The starting design is a 69-residue minibinder directed at the single-stranded DNA-binding protein of Actinomycetes. It does not sit against the target in any position that can be modelled with confidence. All structures and effects described here come from computation on the interface, and none has been measured in an experiment.

Target sequence: MTDLITLTGLVATTPRHITTSEGLAITSFRLASSQRRYDRVQQRWIDGDTNWYTVSAFRNLAQNAATSVSKGDRVILTGRVRIRDWENTDRSGTTVEVEAESVGHDLTWGTAVYTRTTTTLSTDDSQWVPVDEPETQHESENSSAA

Starting binder sequence: QLNEEELLKVIREDDDVKISAILDKKFPGGDYDWSVYKVRNTYILVLFVYDEDDDDPDVYIFEFKEKNQ

Computed backbone of the complex, before any changes:
Amino acid sequence: MTDLITLTGLVATTPRHITTSEGLAITSFRLASSQRRYDRVQQRWIDGDTNWYTVSAFRNLAQNAATSVSKGDRVILTGRVRIRDWENTDRSGTTVEVEAESVGHDLTWGTAVYTRTTTTLSTDDSQWVPVDEPETQHESENSSAA
Amino acid sequence: QLNEEELLKVIREDDDVKISAILDKKFPGGDYDWSVYKVRNTYILVLFVYDEDDDDPDVYIFEFKEKNQ
Repeated sequence: MTDLITLTGLVATTPRHITTSEGLAITSFRLASSQRRYDRVQQRWIDGDTNWYTVSAFRNLAQNAATSVSKGDRVILTGRVRIRDWENTDRSGTTVEVEAESVGHDLTWGTAVYTRTTTTLSTDDSQWVPVDEPETQHESENSSAA
Repeated sequence: QLNEEELLKVIREDDDVKISAILDKKFPGGDYDWSVYKVRNTYILVLFVYDEDDDDPDVYIFEFKEKNQ
């Protein structure tokens, strides 16, 4: 069982993309998720703390993210989260890592152009690969949110 | 440059404190973040190193393959 998280935020660094010697594609970037809150004195929304996440995507998602996501984009993503504590001689800190399972542009803030990358055929009849949701939901039944 | 054999040893143990200690020696007082992933027999270290005047950090991704054991 792993901890899953859904996040929205700003892509704060240029996504870095590599392919390992075994052919594994990786794309990584930092995500800034602002915790906006309403300031009753100023009667407006202000930025509160920012939560920082290190996001890495692998395989096909990494390739698609590398060509689709840029610094400054606003995204929504899901993935597995791990918290790492670290420490040096005079400080300690916490890094929150997310291994992304999906990444998309957050259309609250803008538009996006979608291009399907299914390319097992070179003709248009191959794009009738229906991507019906295979099922339901959640694995065990229960993931909690839908 | 990082000492790859030392770093692989502590990455294999998934010991965040030791990994941070090695990185702190390489980037003393530096501003950095890091993550480690294991994919099959390969460990991946993703490292962000921040410059004081630049909010777009340098990003390094290191691959450590396990050979025959």

## Binder position 42

The first variant, p.Thr42Leu, ranks better than the starting design. With threonine in the binder's second strand there is no reliable pose to inspect, whereas with leucine the side chain rests against target Glu22 and Leu24. A larger, nonpolar group plausibly suits that leucine neighbor and helps the binder settle. This variant becomes the current lead.

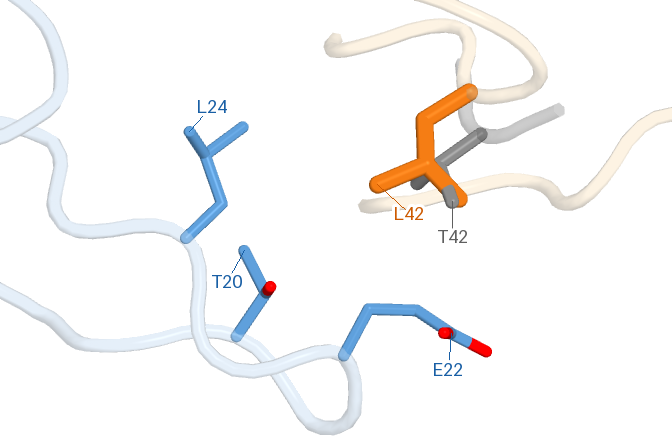
The p.Thr42Leu change, with the old side chain in gray, the new one in orange and target Thr20, Glu22 and Leu24 in blue. Here and below, any dashes link polar atoms that lie close in one sampled model; the description keeps to bonds found in a majority of the models.

## Binder position 65

Predicted affinity decreases with p.Lys65Gln. The lysine, in the third strand, lies along target Glu22 and forms a salt bridge with it, while the neutral glutamine only grazes that residue. Binder Glu63 gains a hydrogen bond to target Thr20, but this apparently does not make up for the lost charge pair. Lys65 stays.

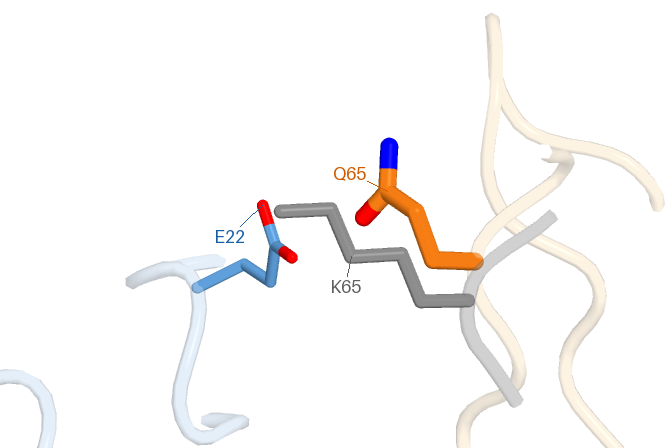
The p.Lys65Gln change beside target Glu22.

## Binder position 17

With p.Val17Asn, the design ranks better. Valine in the second helix can only lean on target Glu87. Asparagine keeps that contact and adds a hydrogen bond to the Glu87 backbone, which suggests that this target strand has a main-chain group available to a polar partner. The change is carried forward.

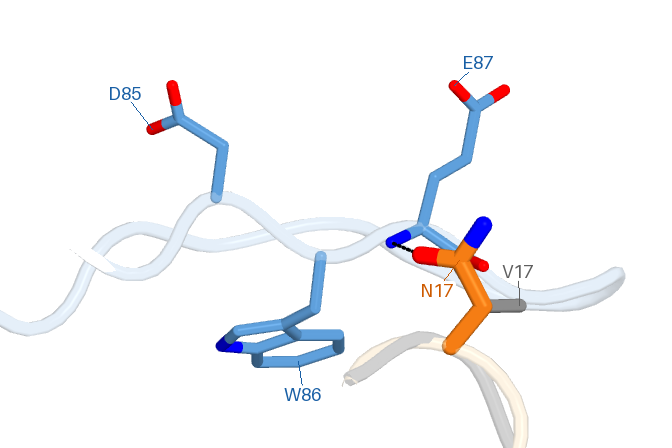
The p.Val17Asn change near target Asp85, Trp86 and Glu87.

## Binder position 16

Next door, p.Asp16Asn increases predicted affinity. The aspartate forms a salt bridge with target Arg84. Asparagine exchanges this for a hydrogen bond to the same arginine, and also touches target Trp86 and bonds to the backbone of Asp85. An amide can donate hydrogen bonds as well as accept them, which may be worth more here than the charge. Elsewhere, the backbone of binder Asp55 gains a hydrogen bond to target Lys71. Asn16 joins the current lead.

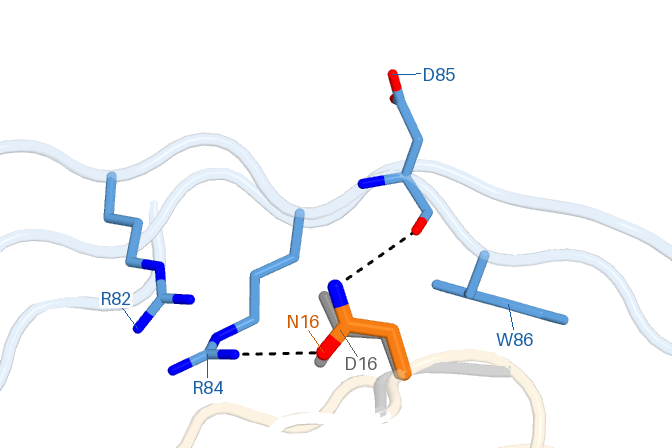
The p.Asp16Asn change among target Arg82, Arg84, Asp85 and Trp86.

## Binder position 59

The p.Val59Met variant ranks worse. Both side chains lie against target Arg16 from the third strand, so the differences arise elsewhere. Binder Val36 and Ile44 gain contact with target Arg84 and Leu24, respectively, and the binder's Pro57 backbone bonds to Arg16. Meanwhile, binder Ser35 loses touch with target Thr54, and binder Phe48 with target Arg30. The longer methionine may shift the sheet unfavorably, and valine is retained.

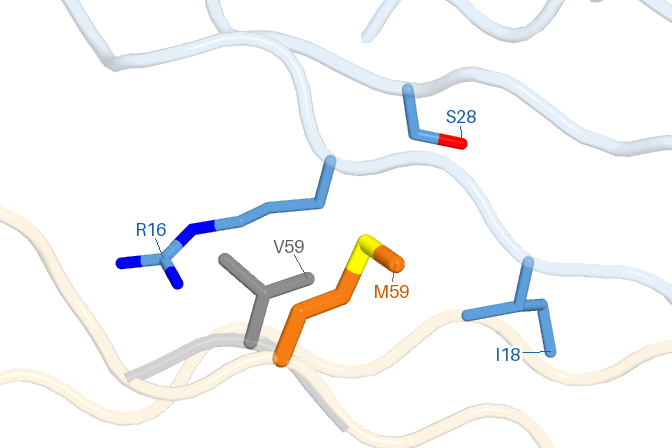
The p.Val59Met change with target Arg16, Ile18 and Ser28.

## Binder positions 37 and 40

Predicted affinity increases with the paired changes p.Tyr37Phe/p.Arg40Asp. Tyr37, in the first strand, hydrogen-bonds to target Ser56 and also lies against Phe58, Glu97 and Glu99. Phenylalanine gives up the bond but keeps those neighbors and reaches target Thr54 and Val98 as well. In the following loop, binder Arg40 sits close to the like-charged target Arg59, and aspartate replaces that likely repulsion with a salt bridge. Binder Ser35 also gains a hydrogen bond to Thr54. Either change could account for the improvement, and both enter the current lead.

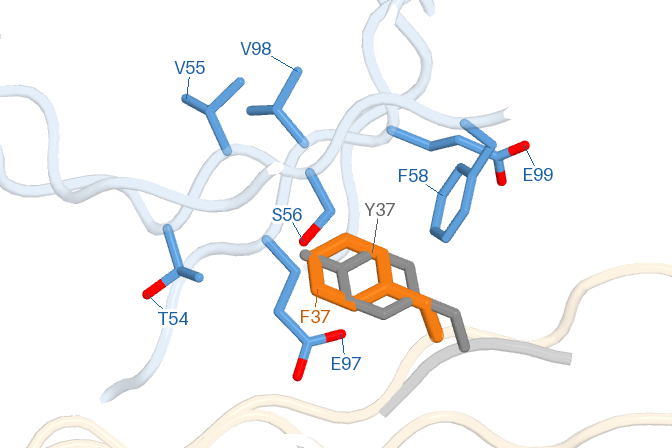
The p.Tyr37Phe change surrounded by target Thr54, Ser56, Phe58, Glu97, Val98 and Glu99.

## Binder positions 17 and 50

The combination p.Asn17Met/p.Tyr50Lys ranks worse. Methionine cannot make the asparagine's hydrogen bond to the target Glu87 backbone, and merely brushes Glu87 and Asn88. Binder Tyr50, in a loop, has only marginal contact with target Arg30, and lysine finds no steady partner. The bond from binder Ser35 to target Thr54 also goes. The result fits a preference for asparagine at 17, although the lysine may contribute. Neither change is kept.

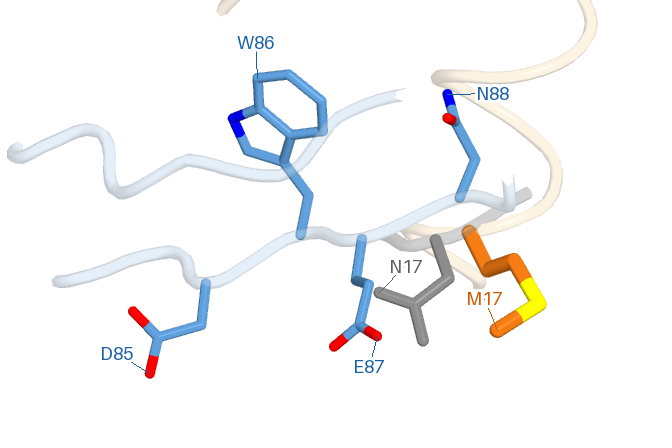
The p.Asn17Met change near target Asp85, Trp86, Glu87 and Asn88.

## Binder position 34

Predicted affinity decreases sharply with p.Trp34Lys. The tryptophan, in the first strand, lies against target Arg84 and Trp86 while its backbone bonds to Thr95. Lysine only skims target Trp86, Thr95 and Glu97. Hydrogen bonds are also lost from binder Asn16 and the Val36 backbone to target Arg84, and from binder Ser20 to target Asn88. The broad indole ring seems to brace this whole region in a way that a flexible, positive chain cannot, and Trp34 remains.

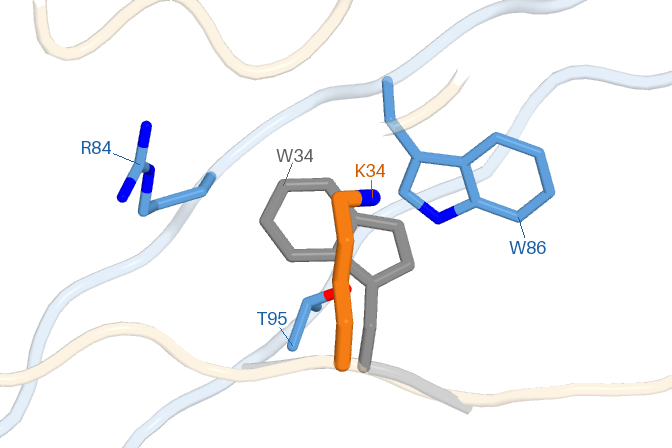
The p.Trp34Lys change facing target Arg84, Trp86 and Thr95.

## Binder positions 35 and 36

The double change p.Ser35Glu/p.Val36Glu ranks far worse. In the current lead, Ser35 bonds to target Thr54 and touches Glu97, and the Val36 backbone bonds to target Arg84 and Glu97. With glutamates at these first-strand positions, the complex can no longer be modelled confidently. Added bulk and negative charge beside Glu97 are plausible causes, but the two changes cannot be separated. Both are dropped.

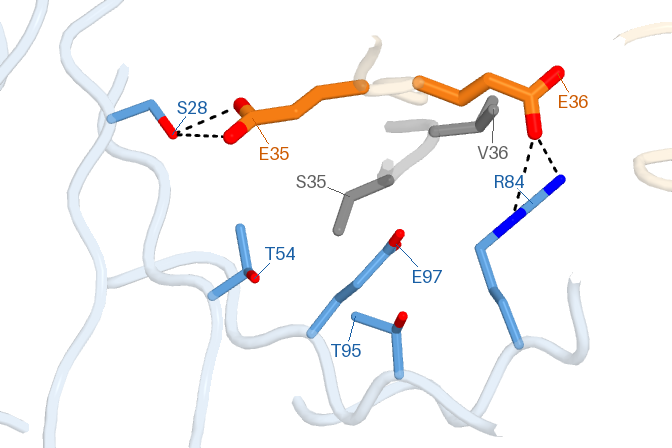
The p.Ser35Glu/p.Val36Glu changes with target Ser28, Thr54, Arg84, Thr95 and Glu97.

## Binder position 21

Predicted affinity is essentially unchanged by p.Ala21Asp. Alanine and aspartate alike make only glancing contact with target Asn88 from the second helix, so the position appears peripheral. The current lead keeps alanine.

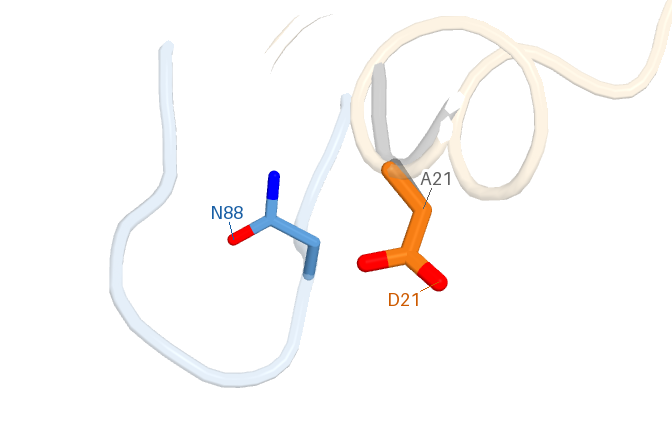
The p.Ala21Asp change next to target Asn88.

## Binder position 32

The p.Tyr32Phe variant ranks about level with the current lead. Tyrosine in the first strand rests on target Arg91 and hydrogen-bonds to it, whereas phenylalanine, lacking the hydroxyl, hardly reaches it. That interaction seems to contribute little, but removing it brings no advantage and Tyr32 stays.

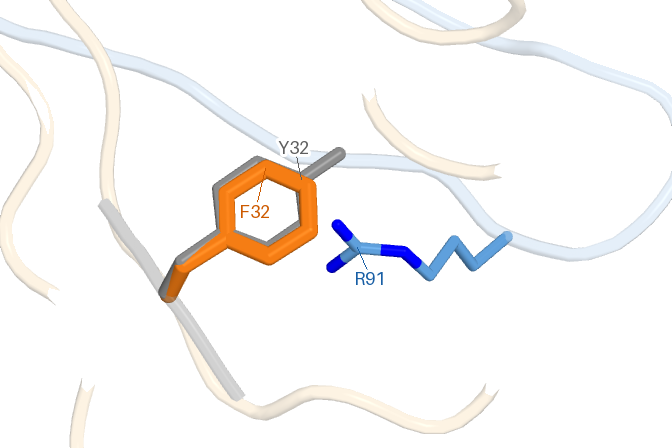
The p.Tyr32Phe change beside target Arg91.

## Binder position 39

With p.Val39Ile, predicted affinity decreases. Both residues meet target Leu24 and Phe58 from the first strand. Binder Ser35 gains a bond to target Glu97, and binder Leu42 touches target Leu24. However, the bond from the binder's Trp34 backbone to target Thr95 is lost, along with the Ser35 bond and Phe37 contact to target Thr54. The extra carbon may nudge the strand out of its preferred position, so valine is kept.

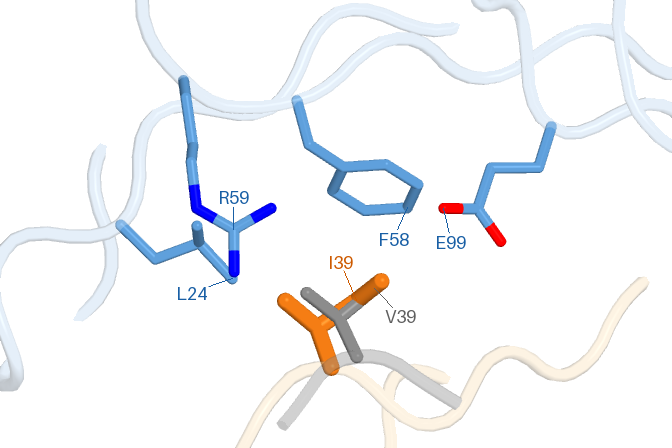
The p.Val39Ile change near target Leu24, Phe58, Arg59 and Glu99.

## Binder positions 16 and 48

A large decrease in predicted affinity follows p.Asn16Ile/p.Phe48Glu. Isoleucine stays against target Arg84, Asp85 and Trp86 but makes none of the asparagine's hydrogen bonds. Phe48, in the second strand, covers target Ser28, Phe29, Arg30 and Thr54. Glutamate covers less, though it forms a salt bridge with Arg30 and a hydrogen bond with Thr54.

Binder Glu63 gains a bond to target Thr20, but binder Asn17, Val36 and Phe37 lose their respective links to target Glu87, Arg84 and Thr54. The loss of either the amide or the ring could be responsible, and neither change is adopted.

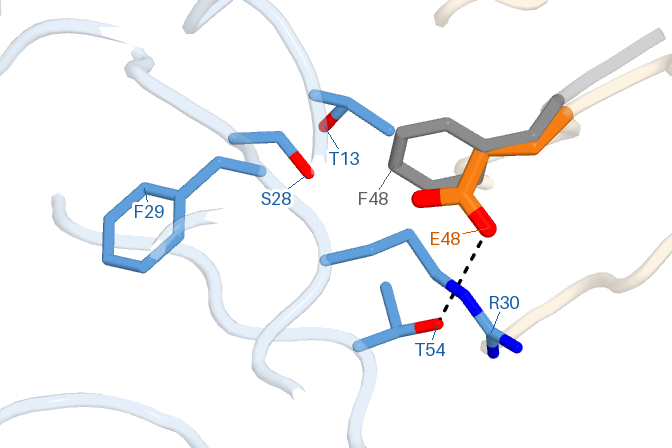
The p.Phe48Glu change with target Thr13, Ser28, Phe29, Arg30 and Thr54.

## Binder positions 34 and 35

The p.Trp34Thr/p.Ser35Tyr variant ranks much worse. Threonine loses the tryptophan's contacts with target Arg84, Trp86 and Thr95, and only grazes Glu97. Tyrosine gives up the serine's bond to target Thr54, instead bonding to Ser28 and the Val55 backbone and lying against Thr54 and Ser56.

Binder Asn17 now touches target Trp86 and binder Asp55 pairs with target Lys71, but binder Val36 loses its backbone bond to target Arg84, and binder Phe37 leaves Thr54. Since replacing Trp34 alone was already very costly, its loss is a likely cause, and the tyrosine's own effect is unknown. The current lead stands.

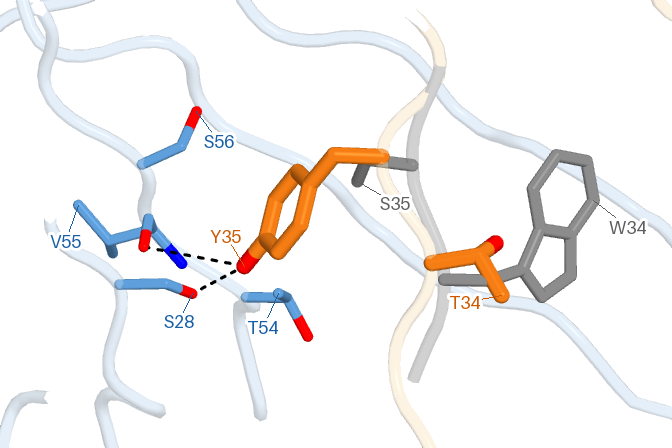
The p.Trp34Thr/p.Ser35Tyr changes with target Ser28, Thr54, Val55 and Ser56, the old binder laid onto the new pose.

## Binder position 48

The ranking hardly moves with p.Phe48Tyr. Like phenylalanine, tyrosine lies against target Phe29 and Arg30. It trades contact with target Thr54 for Thr13 and adds hydrogen bonds to Ser28 and to the backbone of Ser28 and Phe29. These may only repay the cost of taking a hydroxyl out of water. Either ring seems to serve, and Phe48 is retained.

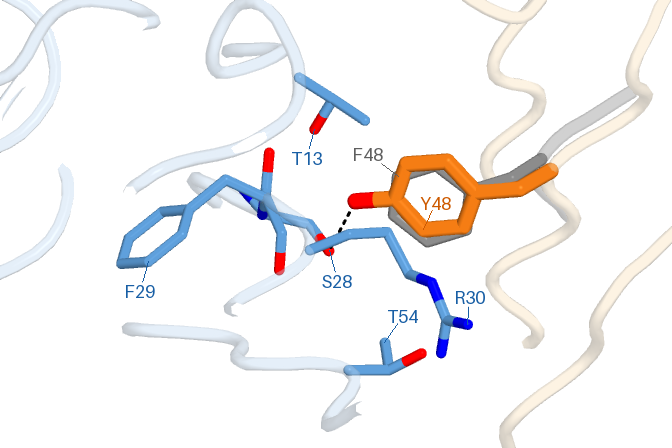
The p.Phe48Tyr change among target Thr13, Ser28, Phe29, Arg30 and Thr54.

## Binder position 24

Predicted affinity decreases for p.Asp24His. The aspartate, in the second helix, bonds to target Asn88 and forms a salt bridge with Arg91, despite lying near the like-charged Asp90. Histidine touches Asn88 and bonds to Asp90, but loses the bridge. Binder Leu42 gains contact with target Leu24, while binder Trp34 loses its bond to target Thr95, and the Ser35 bond and Phe37 contact to target Thr54 disappear. Pairing with Arg91 appears to outweigh any repulsion from Asp90, and the aspartate stays.

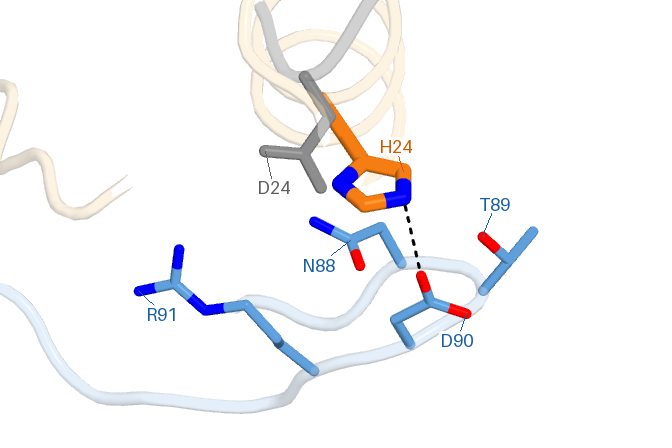
The p.Asp24His change beside target Asn88, Thr89, Asp90 and Arg91.

## Binder position 33

The p.Asp33Glu variant ranks much the same as the current lead. Both first-strand acids touch target Arg30, but only aspartate forms a salt bridge with it. Binder Leu42 again picks up contact with target Leu24. The bridge may be dispensable or its loss offset, and the change is not taken up.

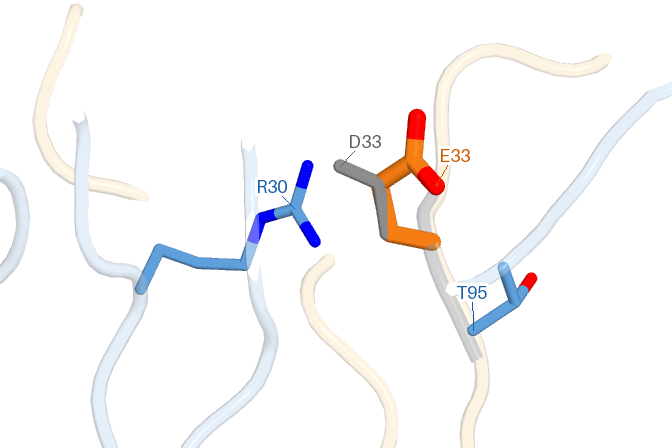
The p.Asp33Glu change with target Arg30 and Thr95.

## Binder positions 20 and 24

With p.Ser20Gly/p.Asp24Ser, the design ranks worse. Ser20, in the second helix, rests on target Trp86 and bonds to Asn88, whereas glycine scarcely reaches either and may also loosen the helix. Serine at 24 keeps a bond to Asn88 but, like histidine, loses the salt bridge to target Arg91. Binder Asn17 also stops resting on target Glu87, and the Ser35 bond and Phe37 contact to target Thr54 are lost. Either change could explain the decline, and both are discarded.

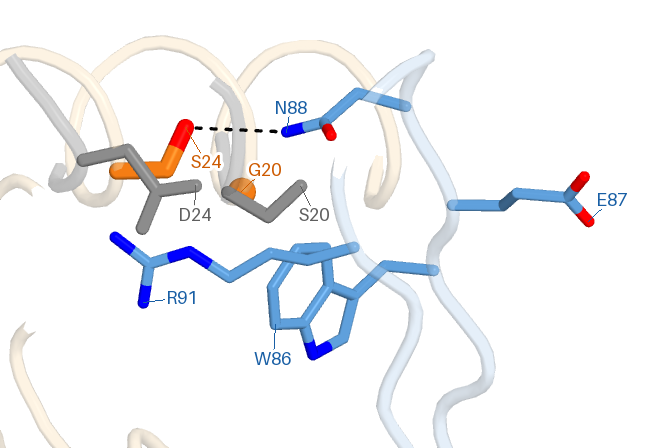
The p.Ser20Gly/p.Asp24Ser changes near target Trp86, Glu87, Asn88 and Arg91.

## What the target favors

The best design overall carries p.Asp16Asn/p.Val17Asn/p.Tyr37Phe/p.Arg40Asp/p.Thr42Leu. It ranks far better than the start, and its interface is predicted with confidence.

Final binder sequence: QLNEEELLKVIREDDNNKISAILDKKFPGGDYDWSVFKVDNLYILVLFVYDEDDDDPDVYIFEFKEKNQ

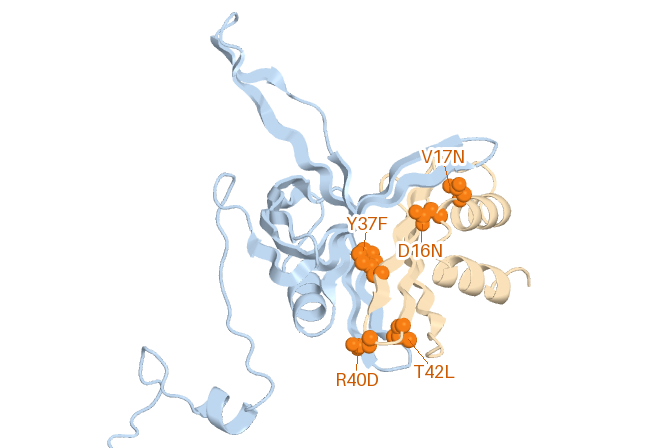
The final complex, with the target in pale blue, the binder in pale orange and side chains that differ from the start as orange spheres.

The predictions favor a binder whose first strand makes backbone hydrogen bonds to target Arg84, Thr95 and Glu97. Along that strand, they favor tryptophan at 34 against target Arg84 and Trp86, and compact valine at 39 against target Leu24 and Phe58. The best design also has a small serine at 35 by target Thr54 and phenylalanine at 37 across the target's sheet, though neither was tested alone.

On the binder's second helix, asparagines at 16 and 17 are preferred for reaching the backbone of target Asp85 and Glu87, with Ser20 beside target Asn88. Complementary charges border the interface: binder Asp24 with target Arg91, Asp40 with target Arg59, and Lys65 with target Glu22. Either phenylalanine or tyrosine suits binder position 48, and valine is preferred to methionine at 59. Leu42 helped early on, although it is not among the final model's steady contacts. Positions 21, 32 and 33 tolerate the changes tried.

The predictions argue against replacing Trp34, placing glutamates at 35 and 36 together, enlarging the valines at 39 and 59, or neutralizing Asp24 or Lys65. They also caution against pursuing a new hydrogen bond or salt bridge at the expense of the first strand's fit, since several variants gain one and still rank worse.